# Antibody Fv designs against a Microviridae nonstructural protein

The target was a nonstructural protein from Microviridae sp.

Target sequence: MQKVICSVRDITANVYSNPFTSQNVQTAMRDFAHACRDEASQLFKNPEDFQLFQLGTFDDDLGVIVGSEPKLVANATQFSLSKGE

Starting Fv, numbered sequentially along each chain: VH: DVQLQESGPSLVKPSQTLSLTCSVTGDSVDYFLSSWIRKFPGNRLEYMGYVEIEDYKNYNPSLKSRISITRDTSKNQYYLDLNSVTTEDTATYYCANLLNGYWGQGTLVTVSA VL: DIVLTQSPATLSVTPGNSVSLSCRASQSVSSYLHWYQQKSHESPRLLIKYASTRDSGIPSRFRGRGRGTRFRLSINSVETEDFGMYFCQQDRTRTITFGGGTKLEIK

Co-folded model of the target and the binder:
């Protein structure tokens, strides 16, 4: 099964977080959006500093990682704080 | 290879609802940052709104309660409804993903009696 | 709302010469400032993202710089295909805004 490998980029520090896997891009974005709405997180406090990137794929049957050019998936600034906007 | 295409009427009468469809191929509207932008005569661009994952929405305050952006993931489409239009709503309407710079070709909508 | 003010409104240039276009934000947009080109009867084309990064396939004669409230787009050795409208756009805030545009025309 192929999973996606993602990372959160800190624009000010110009560094990517330790990479993590998600089932797919939708799951990664959902988790990122929820973190952006968590008042305790840096993503909520300083959303202009953070971006979600896809870095590649991981095949958990073959144990193979395939990297790619980092692909921007979301800016933390794009997420609304309430559903009824 | 992501493609966006607008469809809908080119002429709408004042006080009616303008309804447009954006068809997306090459990406999923489930998480696609689905936005609408319009260009007025005189080359002024206006952001109208977007819908994001889990149906969170952001609308330009200038359009307040007149606008609705919705999506249908089974058809991979998203929609614009703009209520109570006037001649000032005459513009070329674009669907776009502004995060990645993907735009449809645009569709001219004229509001005239 | 963040107002983006572009200057000049129109810029006349002979092909082969270089130009610089200005975009000023009413408040800081950090590096969340993007440049688009729009030719007659075409959709906007992303040129520069995040102030200084060229989008894929954009010629190296297009260069962006700036941060905060002041941004410039430079076009070295303007070519005939470069004439048209240029817009800046910010997405530092959820209410996305565009500049009024600069028309680049042949002198």
């Amino acid at each position: 099964m192929q999973k996606v490998i993602c990372s959160v980029r800190d624009i000010t520090a110009n560094v990517y977080s330790n990479p993590f896997t998600s089932q797919n891009v939708q799951t990664a974005m959902r988790d990122f959006a929820h973190a952006c709405r968590d008042e305790a997180s840096q993503l909520f406090k300083n959303p202009e500093d953070f971006q979600l990137f896809q870095l590649g794929t991981f095949d958990d049957d073959l144990g193979v990682i395939v990297g790619s050019e980092p692909k921007l998936v979301a800016n933390a600034t794009q997420f609304s704080l309430s559903k009824g906007e | 290879d992501v493609q966006l295409q607008e469809s809908g009427p080119s002429l709408v009468k004042p006080s009616q609802t303008l309804s447009l469809t954006c068809s997306v191929t090459g990406d999923s509207v489930d998480y696609f940052l689905s936005s609408w932008i319009r260009k007025f005569p005189g080359n002024r661009l206006e952001y109208m709104g977007y819908v994001e994952i889990e149906d969170y929405k952001n609308y330009n305050p200038s359009l307040k309660s007149r606008i609705s952006i919705t999506r249908d993931t089974s058809k991979n489409q998203y929609y614009l409804d703009l209520n109570s239009v006037t001649t000032e709503d005459t513009a070329t309407y674009y669907c776009a993903n502004l995060l990645n710079g993907y735009w449809g070709q645009g569709t001219l909508v004229t509001v005239s009696a | 709302d963040i107002v983006l003010t572009q200057s000049p409104a129109t810029l006349s240039v002979t092909p082969g010469n270089s130009v610089s276009l200005s975009c000023r934000a009413s408040q800081s947009v950090s590096s969340y400032l993007h440049w688009y080109q729009q030719k007659s009867h075409e959709s906007p084309r992303l040129l520069i993202k995040y102030a200084s990064t060229r989008d894929s396939g954009i010629p190296s004669r297009f260069r962006g710089r700036g941060r905060g409230t002041r941004f410039r787009l430079s076009i070295n050795s303007v070519e005939t295909e470069d004439f048209g409208m240029y817009f800046c756009q910010q997405d530092r805030t959820r209410t996305i805004t565009f500049g009024g545009g600069t028309k680049l025309e042949i002198k």

All structures and binding outcomes here were predicted by computer, not measured.

## The heavy-chain loops and the target helix

The first design, with phenylalanine in place of heavy Ile53 and tyrosine in place of light Thr95, was predicted to weaken binding. The phenylalanine kept target Arg30 but exchanged Gln26 and Met29 for Ala33 and Phe79, and neighbouring heavy residues lost contacts. A new hydrogen bond from light Tyr95 to target Glu85 apparently did not compensate, so the starting Fv remained the reference, the best design so far.

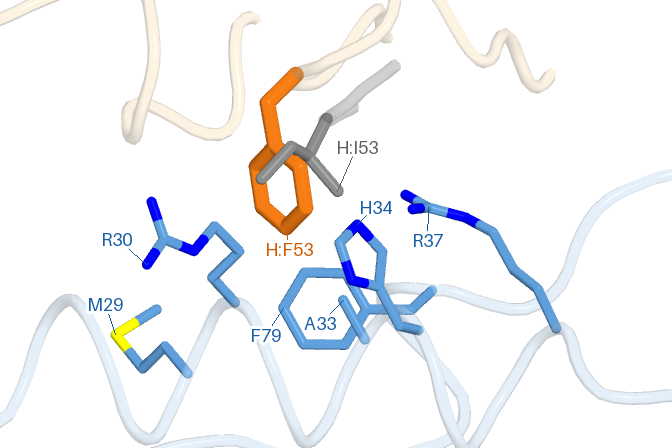
Phenylalanine (orange) in place of heavy Ile53 (gray, overlaid on the new pose), with target Met29, Arg30, Ala33 and Phe79 (blue). Here and below, any dashes link polar atoms that lie close in one sampled model; the text goes by what most predictions agree on, which may be fewer bonds.

Arginine in place of heavy Tyr31, leucine in place of heavy Tyr56 and alanine in place of light Ser31 gave a predicted loss. The arginine no longer reached target Met29, and the leucine retained Arg37 but gave up Ser80, Ser82 and Lys83. Removing the broad aromatic rings probably cost useful packing.

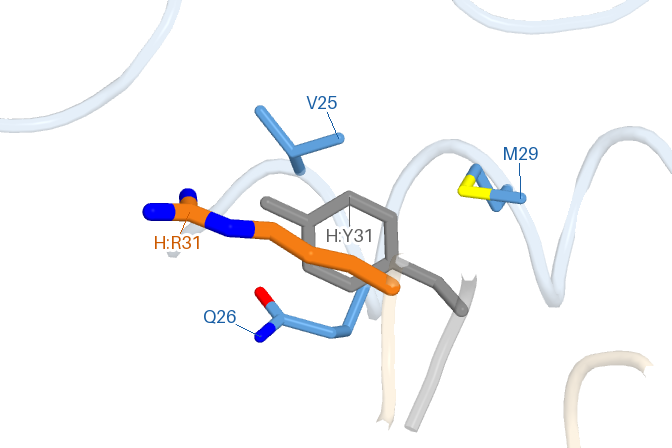
Arginine in place of heavy Tyr31, beside target Val25, Gln26 and Met29.

Predicted affinity rose with phenylalanine in place of heavy Tyr56, tyrosine in place of heavy Asn100 and arginine in place of light Thr53. The phenylalanine preserved most of the old ring's contacts. Where the asparagine had only grazed target Leu72, the tyrosine lay against it and hydrogen-bonded to its backbone. This may have outweighed the new arginine's proximity to the like-charged target Arg9. The design became the reference.

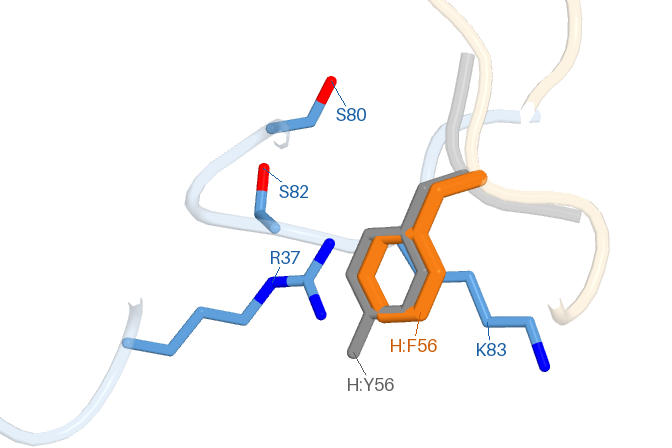
Phenylalanine in place of heavy Tyr56, beside target Arg37, Ser80, Ser82 and Lys83.

Phenylalanines in place of heavy Glu52 and Ile53 were predicted to be deleterious. Heavy Phe52 met target Met29, Ala74, Gln78 and Phe79, but the glutamate's salt bridge to Arg37 and hydrogen bonds to Ser80 disappeared. Heavy Phe53 added target Phe79 to the isoleucine's contacts. In this pose, the extra packing seemingly did not repay the lost polar bonds.

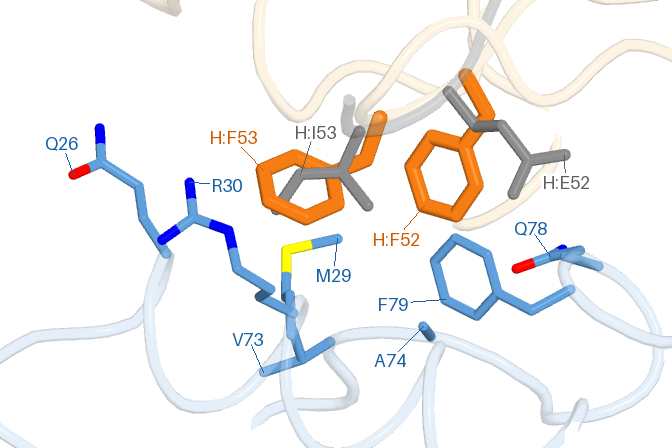
Phenylalanines in place of heavy Glu52 and Ile53, near target Met29, Arg30 and Phe79.

A predicted loss followed from glutamate in place of heavy Asp30 and tyrosine in place of light Arg92. The tyrosine settled against target Glu48, which the arginine had only brushed. However, both heavy residue 30 and heavy Ile53 lost contact with target Gln26, perhaps loosening the hold on the helix.

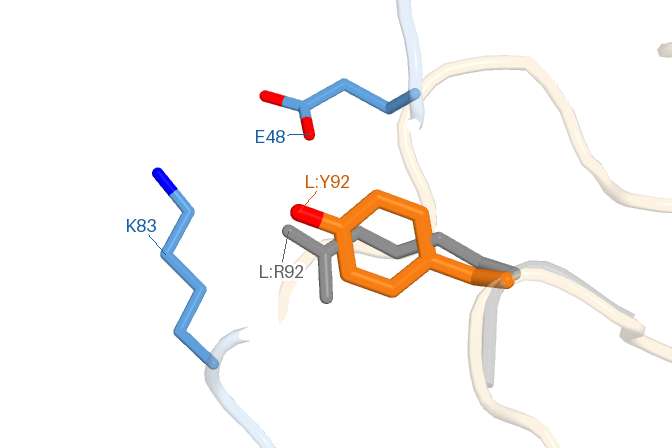
Tyrosine in place of light Arg92, with target Glu48 and Lys83.

Phenylalanine in place of heavy Glu52, combined with glutamate in place of heavy Asp55, was predicted to strengthen binding. The pose shifted, and the ring traded the old polar bonds for packing against target Gln26, Met29 and Arg30 while keeping Phe79. Heavy Leu33 gained target Phe79, and heavy Phe56 gained Ala33 and His34. Heavy Glu55 only skimmed target Arg37. The rearranged hydrophobic cluster plausibly explained the gain, although neither mutation was tested alone. This became the reference.

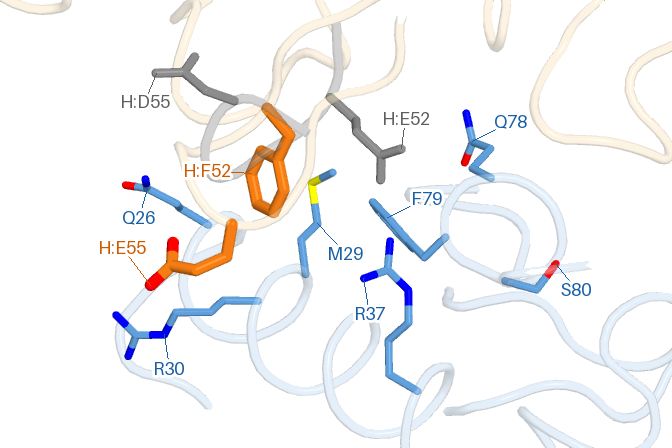
Phenylalanine and glutamate in place of heavy Glu52 and Asp55, near target Met29, Arg30, Arg37 and Phe79.

## The target strands and surrounding contacts

Asparagines in place of heavy Tyr100 and light Tyr32 caused a large predicted loss. No reliable pose emerged. In the reference, these tyrosines had hydrogen-bonded to the backbones of target Leu72 and Glu48, respectively, and the shorter asparagines probably could not span those distances.

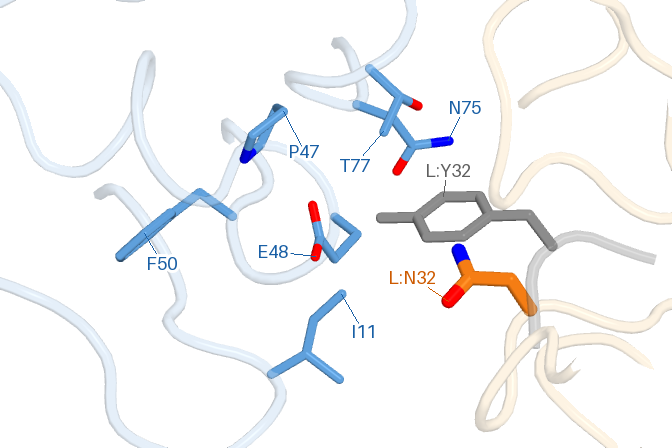
Asparagine in place of light Tyr32, with target Glu48, Asn75 and Thr77.

Predicted affinity fell sharply with tyrosine in place of heavy Phe52 and glutamate in place of heavy Leu99. The binding mode was uncertain. Both mutations put polar groups at largely hydrophobic contacts, a hydroxyl near target Met29 and Phe79 and a charge near Leu72 and Val73, which may have been costly to bury.

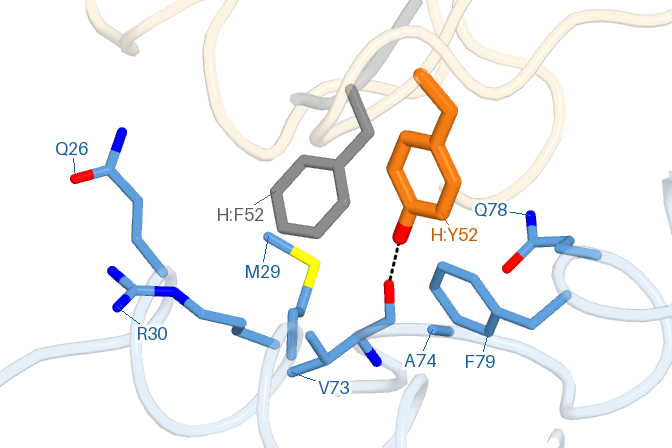
Tyrosine in place of heavy Phe52, with target Met29, Arg30 and Phe79.

Valine in place of heavy Leu99, glutamine in place of light Tyr32 and lysine in place of light Tyr50 were predicted to be strongly deleterious. The model could not place this Fv with confidence. Both tyrosines had engaged target Asn75, and the leucine had covered Leu72 and Val73, so support along that strand was presumably eroded.

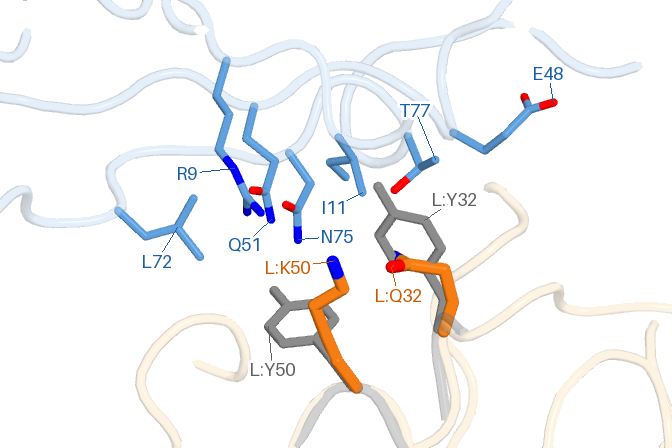
Glutamine and lysine in place of light Tyr32 and Tyr50, overlaid on the reference pose near target Glu48, Leu72 and Asn75.

A heavy chain with serine in place of Asp30, leucine in place of Glu55 and phenylalanine in place of Tyr100 was predicted to weaken binding greatly. The serine gained a hydrogen bond to target Gln26, and the leucine made only marginal contact. The phenylalanine touched target Leu72 but, lacking a hydroxyl, could not bond to its backbone, a likely contributor to the loss.

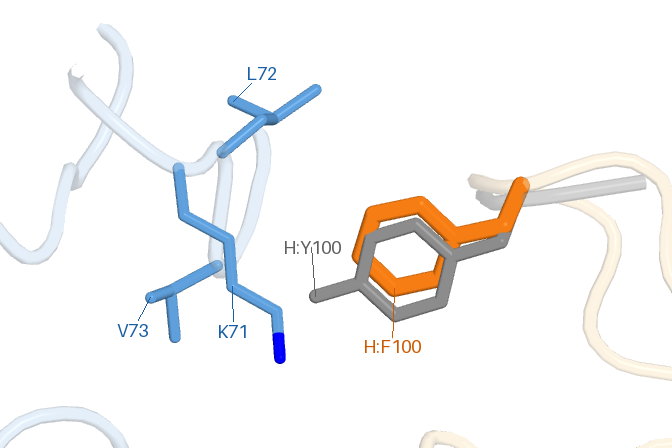
Phenylalanine in place of heavy Tyr100, beside target Lys71, Leu72 and Val73.

Tyrosine in place of heavy Phe52 with phenylalanine in place of heavy Tyr100 gave a large predicted loss. The pose was unresolved. The pair added a hydroxyl at the target helix and removed the one that had bonded to target Leu72. Each mutation had appeared in an earlier losing design, but their separate costs remained unknown.

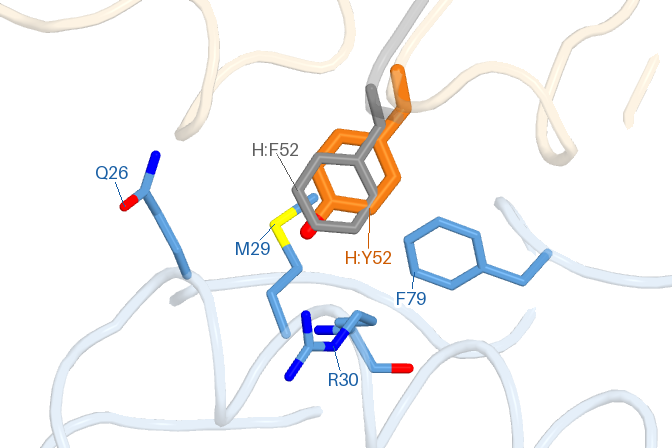
Tyrosine in place of heavy Phe52, near target Gln26, Met29, Arg30 and Phe79.

With phenylalanine in place of heavy Leu33, tyrosine in place of heavy Phe56 and isoleucine in place of heavy Leu99, predicted affinity dropped steeply. No dependable complex was obtained. Heavy Leu33 and Phe56 had both rested on target Phe79, so added bulk may have crowded it, while isoleucine's branching may have fitted the strand poorly.

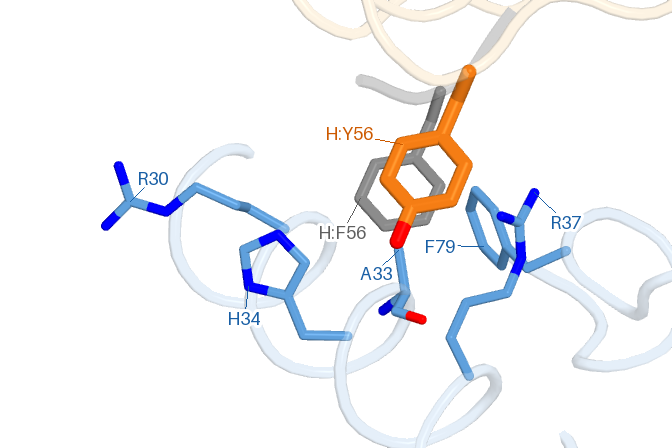
Tyrosine in place of heavy Phe56, with target Ala33, His34, Arg37 and Phe79.

Histidine in place of heavy Leu99 and lysine in place of light Arg94 proved strongly deleterious in the prediction. The histidine left target Leu72 and Val73 for Ala74 and a hydrogen bond to Gln78. The lysine formed a salt bridge with target Glu85 but lost the arginine's contacts with Phe79 and Ser80. The new polar bonds apparently could not replace that packing.

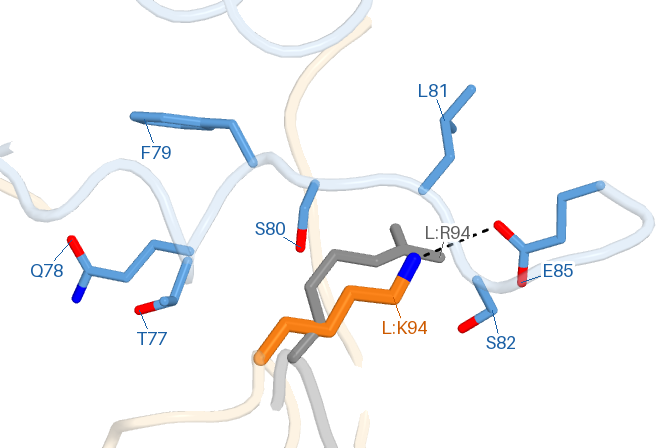
Lysine in place of light Arg94, near target Gln78, Phe79, Ser80 and Glu85.

## The helix face and the light-chain loops

Arginines in place of heavy Tyr31 and light Tyr32 were predicted to weaken binding substantially. Heavy Arg31 kept target Val25 but approached the positively charged Lys71. Light Arg32 retained the bond to the target Glu48 backbone and added one to Asn75, but lost Thr77. Repulsion may have contributed, though the contacts did not fully explain so large a loss.

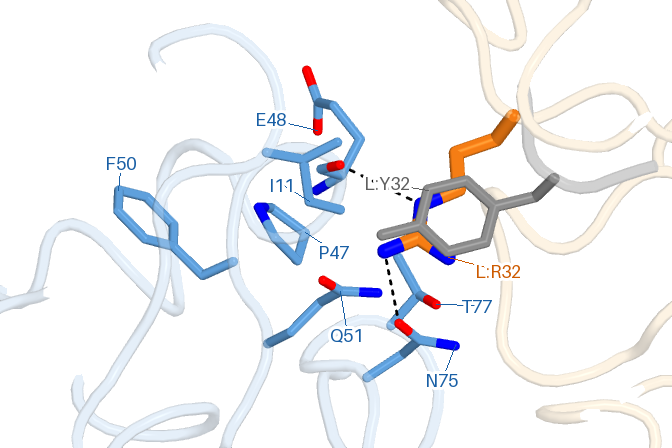
Arginine in place of light Tyr32, with target Glu48, Asn75 and Thr77.

Another large predicted loss came with glycine in place of heavy Phe52 and serine in place of light Arg92. The Fv's placement was unreliable. Glycine removed the ring that had lain against target Met29, Arg30 and Phe79, probably leaving a gap, and serine could not reproduce the arginine's salt bridge to target Glu48.

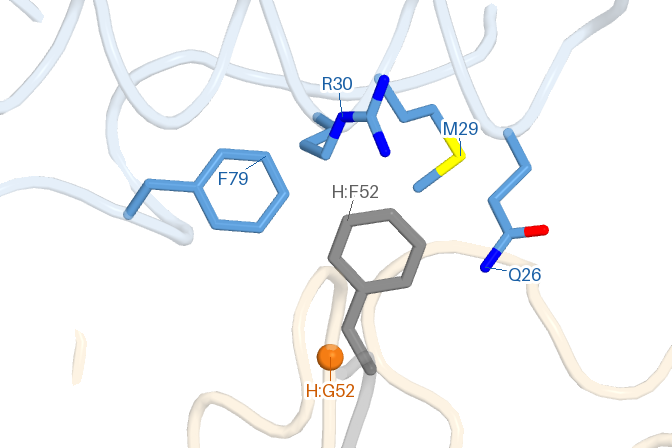
Glycine in place of heavy Phe52, overlaid on the reference pose near target Met29, Arg30 and Phe79.

Phenylalanine in place of heavy Ile53 and tyrosine in place of light Thr95, the first design's pair, were predicted to be beneficial on this reference. The isoleucine now touched only target Arg30, and the ring added Gln26. Light Tyr95 both contacted and hydrogen-bonded to target Glu85, while heavy Glu55 gained a salt bridge to Arg30. The shifted pose may have accommodated the pair better, and both mutations were kept.

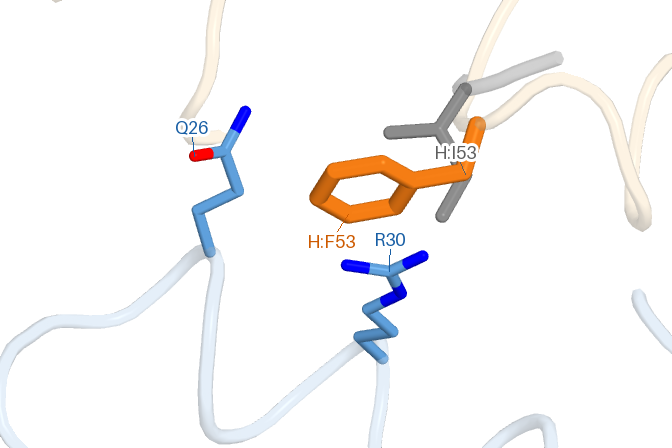
Phenylalanine in place of heavy Ile53, beside target Gln26 and Arg30.

## The complete interface

This last design was the best overall, with a confidently modelled interface and a large predicted gain over the starting Fv.

Final sequences: VH: DVQLQESGPSLVKPSQTLSLTCSVTGDSVDYFLSSWIRKFPGNRLEYMGYVFFEEFKNYNPSLKSRISITRDTSKNQYYLDLNSVTTEDTATYYCANLLYGYWGQGTLVTVSA VL: DIVLTQSPATLSVTPGNSVSLSCRASQSVSSYLHWYQQKSHESPRLLIKYASRRDSGIPSRFRGRGRGTRFRLSINSVETEDFGMYFCQQDRTRYITFGGGTKLEIK

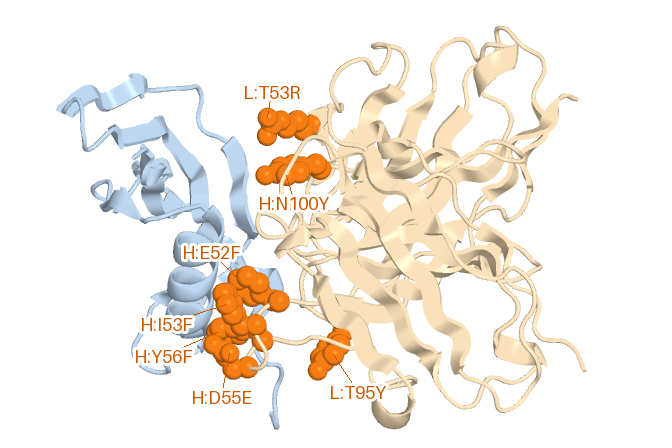
The final complex, with the target pale blue, the Fv pale orange and side chains that differ from the start as orange spheres.

Mutations were always tested in groups, so individual preferences remain inferences. The predictions favored hydrophobic cover over the target helix and Phe79, supplied by heavy Leu33, Phe52, Phe53 and Phe56, with heavy Glu55 pairing with target Arg30. Along the target strand, they favored leucine at heavy 99 against Leu72 and Val73, and tyrosines at heavy 100, light 32 and light 50 bonding to the Leu72 backbone, the Glu48 backbone and Asn75, respectively. Target Glu48 and Glu85 were met by light Arg92 and Arg94, with light Tyr95 also bonding to Glu85.

The predictions disfavored designs that replaced those strand-binding tyrosines or heavy Leu99, put tyrosine or glycine in place of heavy Phe52, or introduced arginine at heavy 31. Aromatic rings at heavy 52 and 53 were favored only in some combinations, so their value appeared to depend on neighbouring residues and the pose.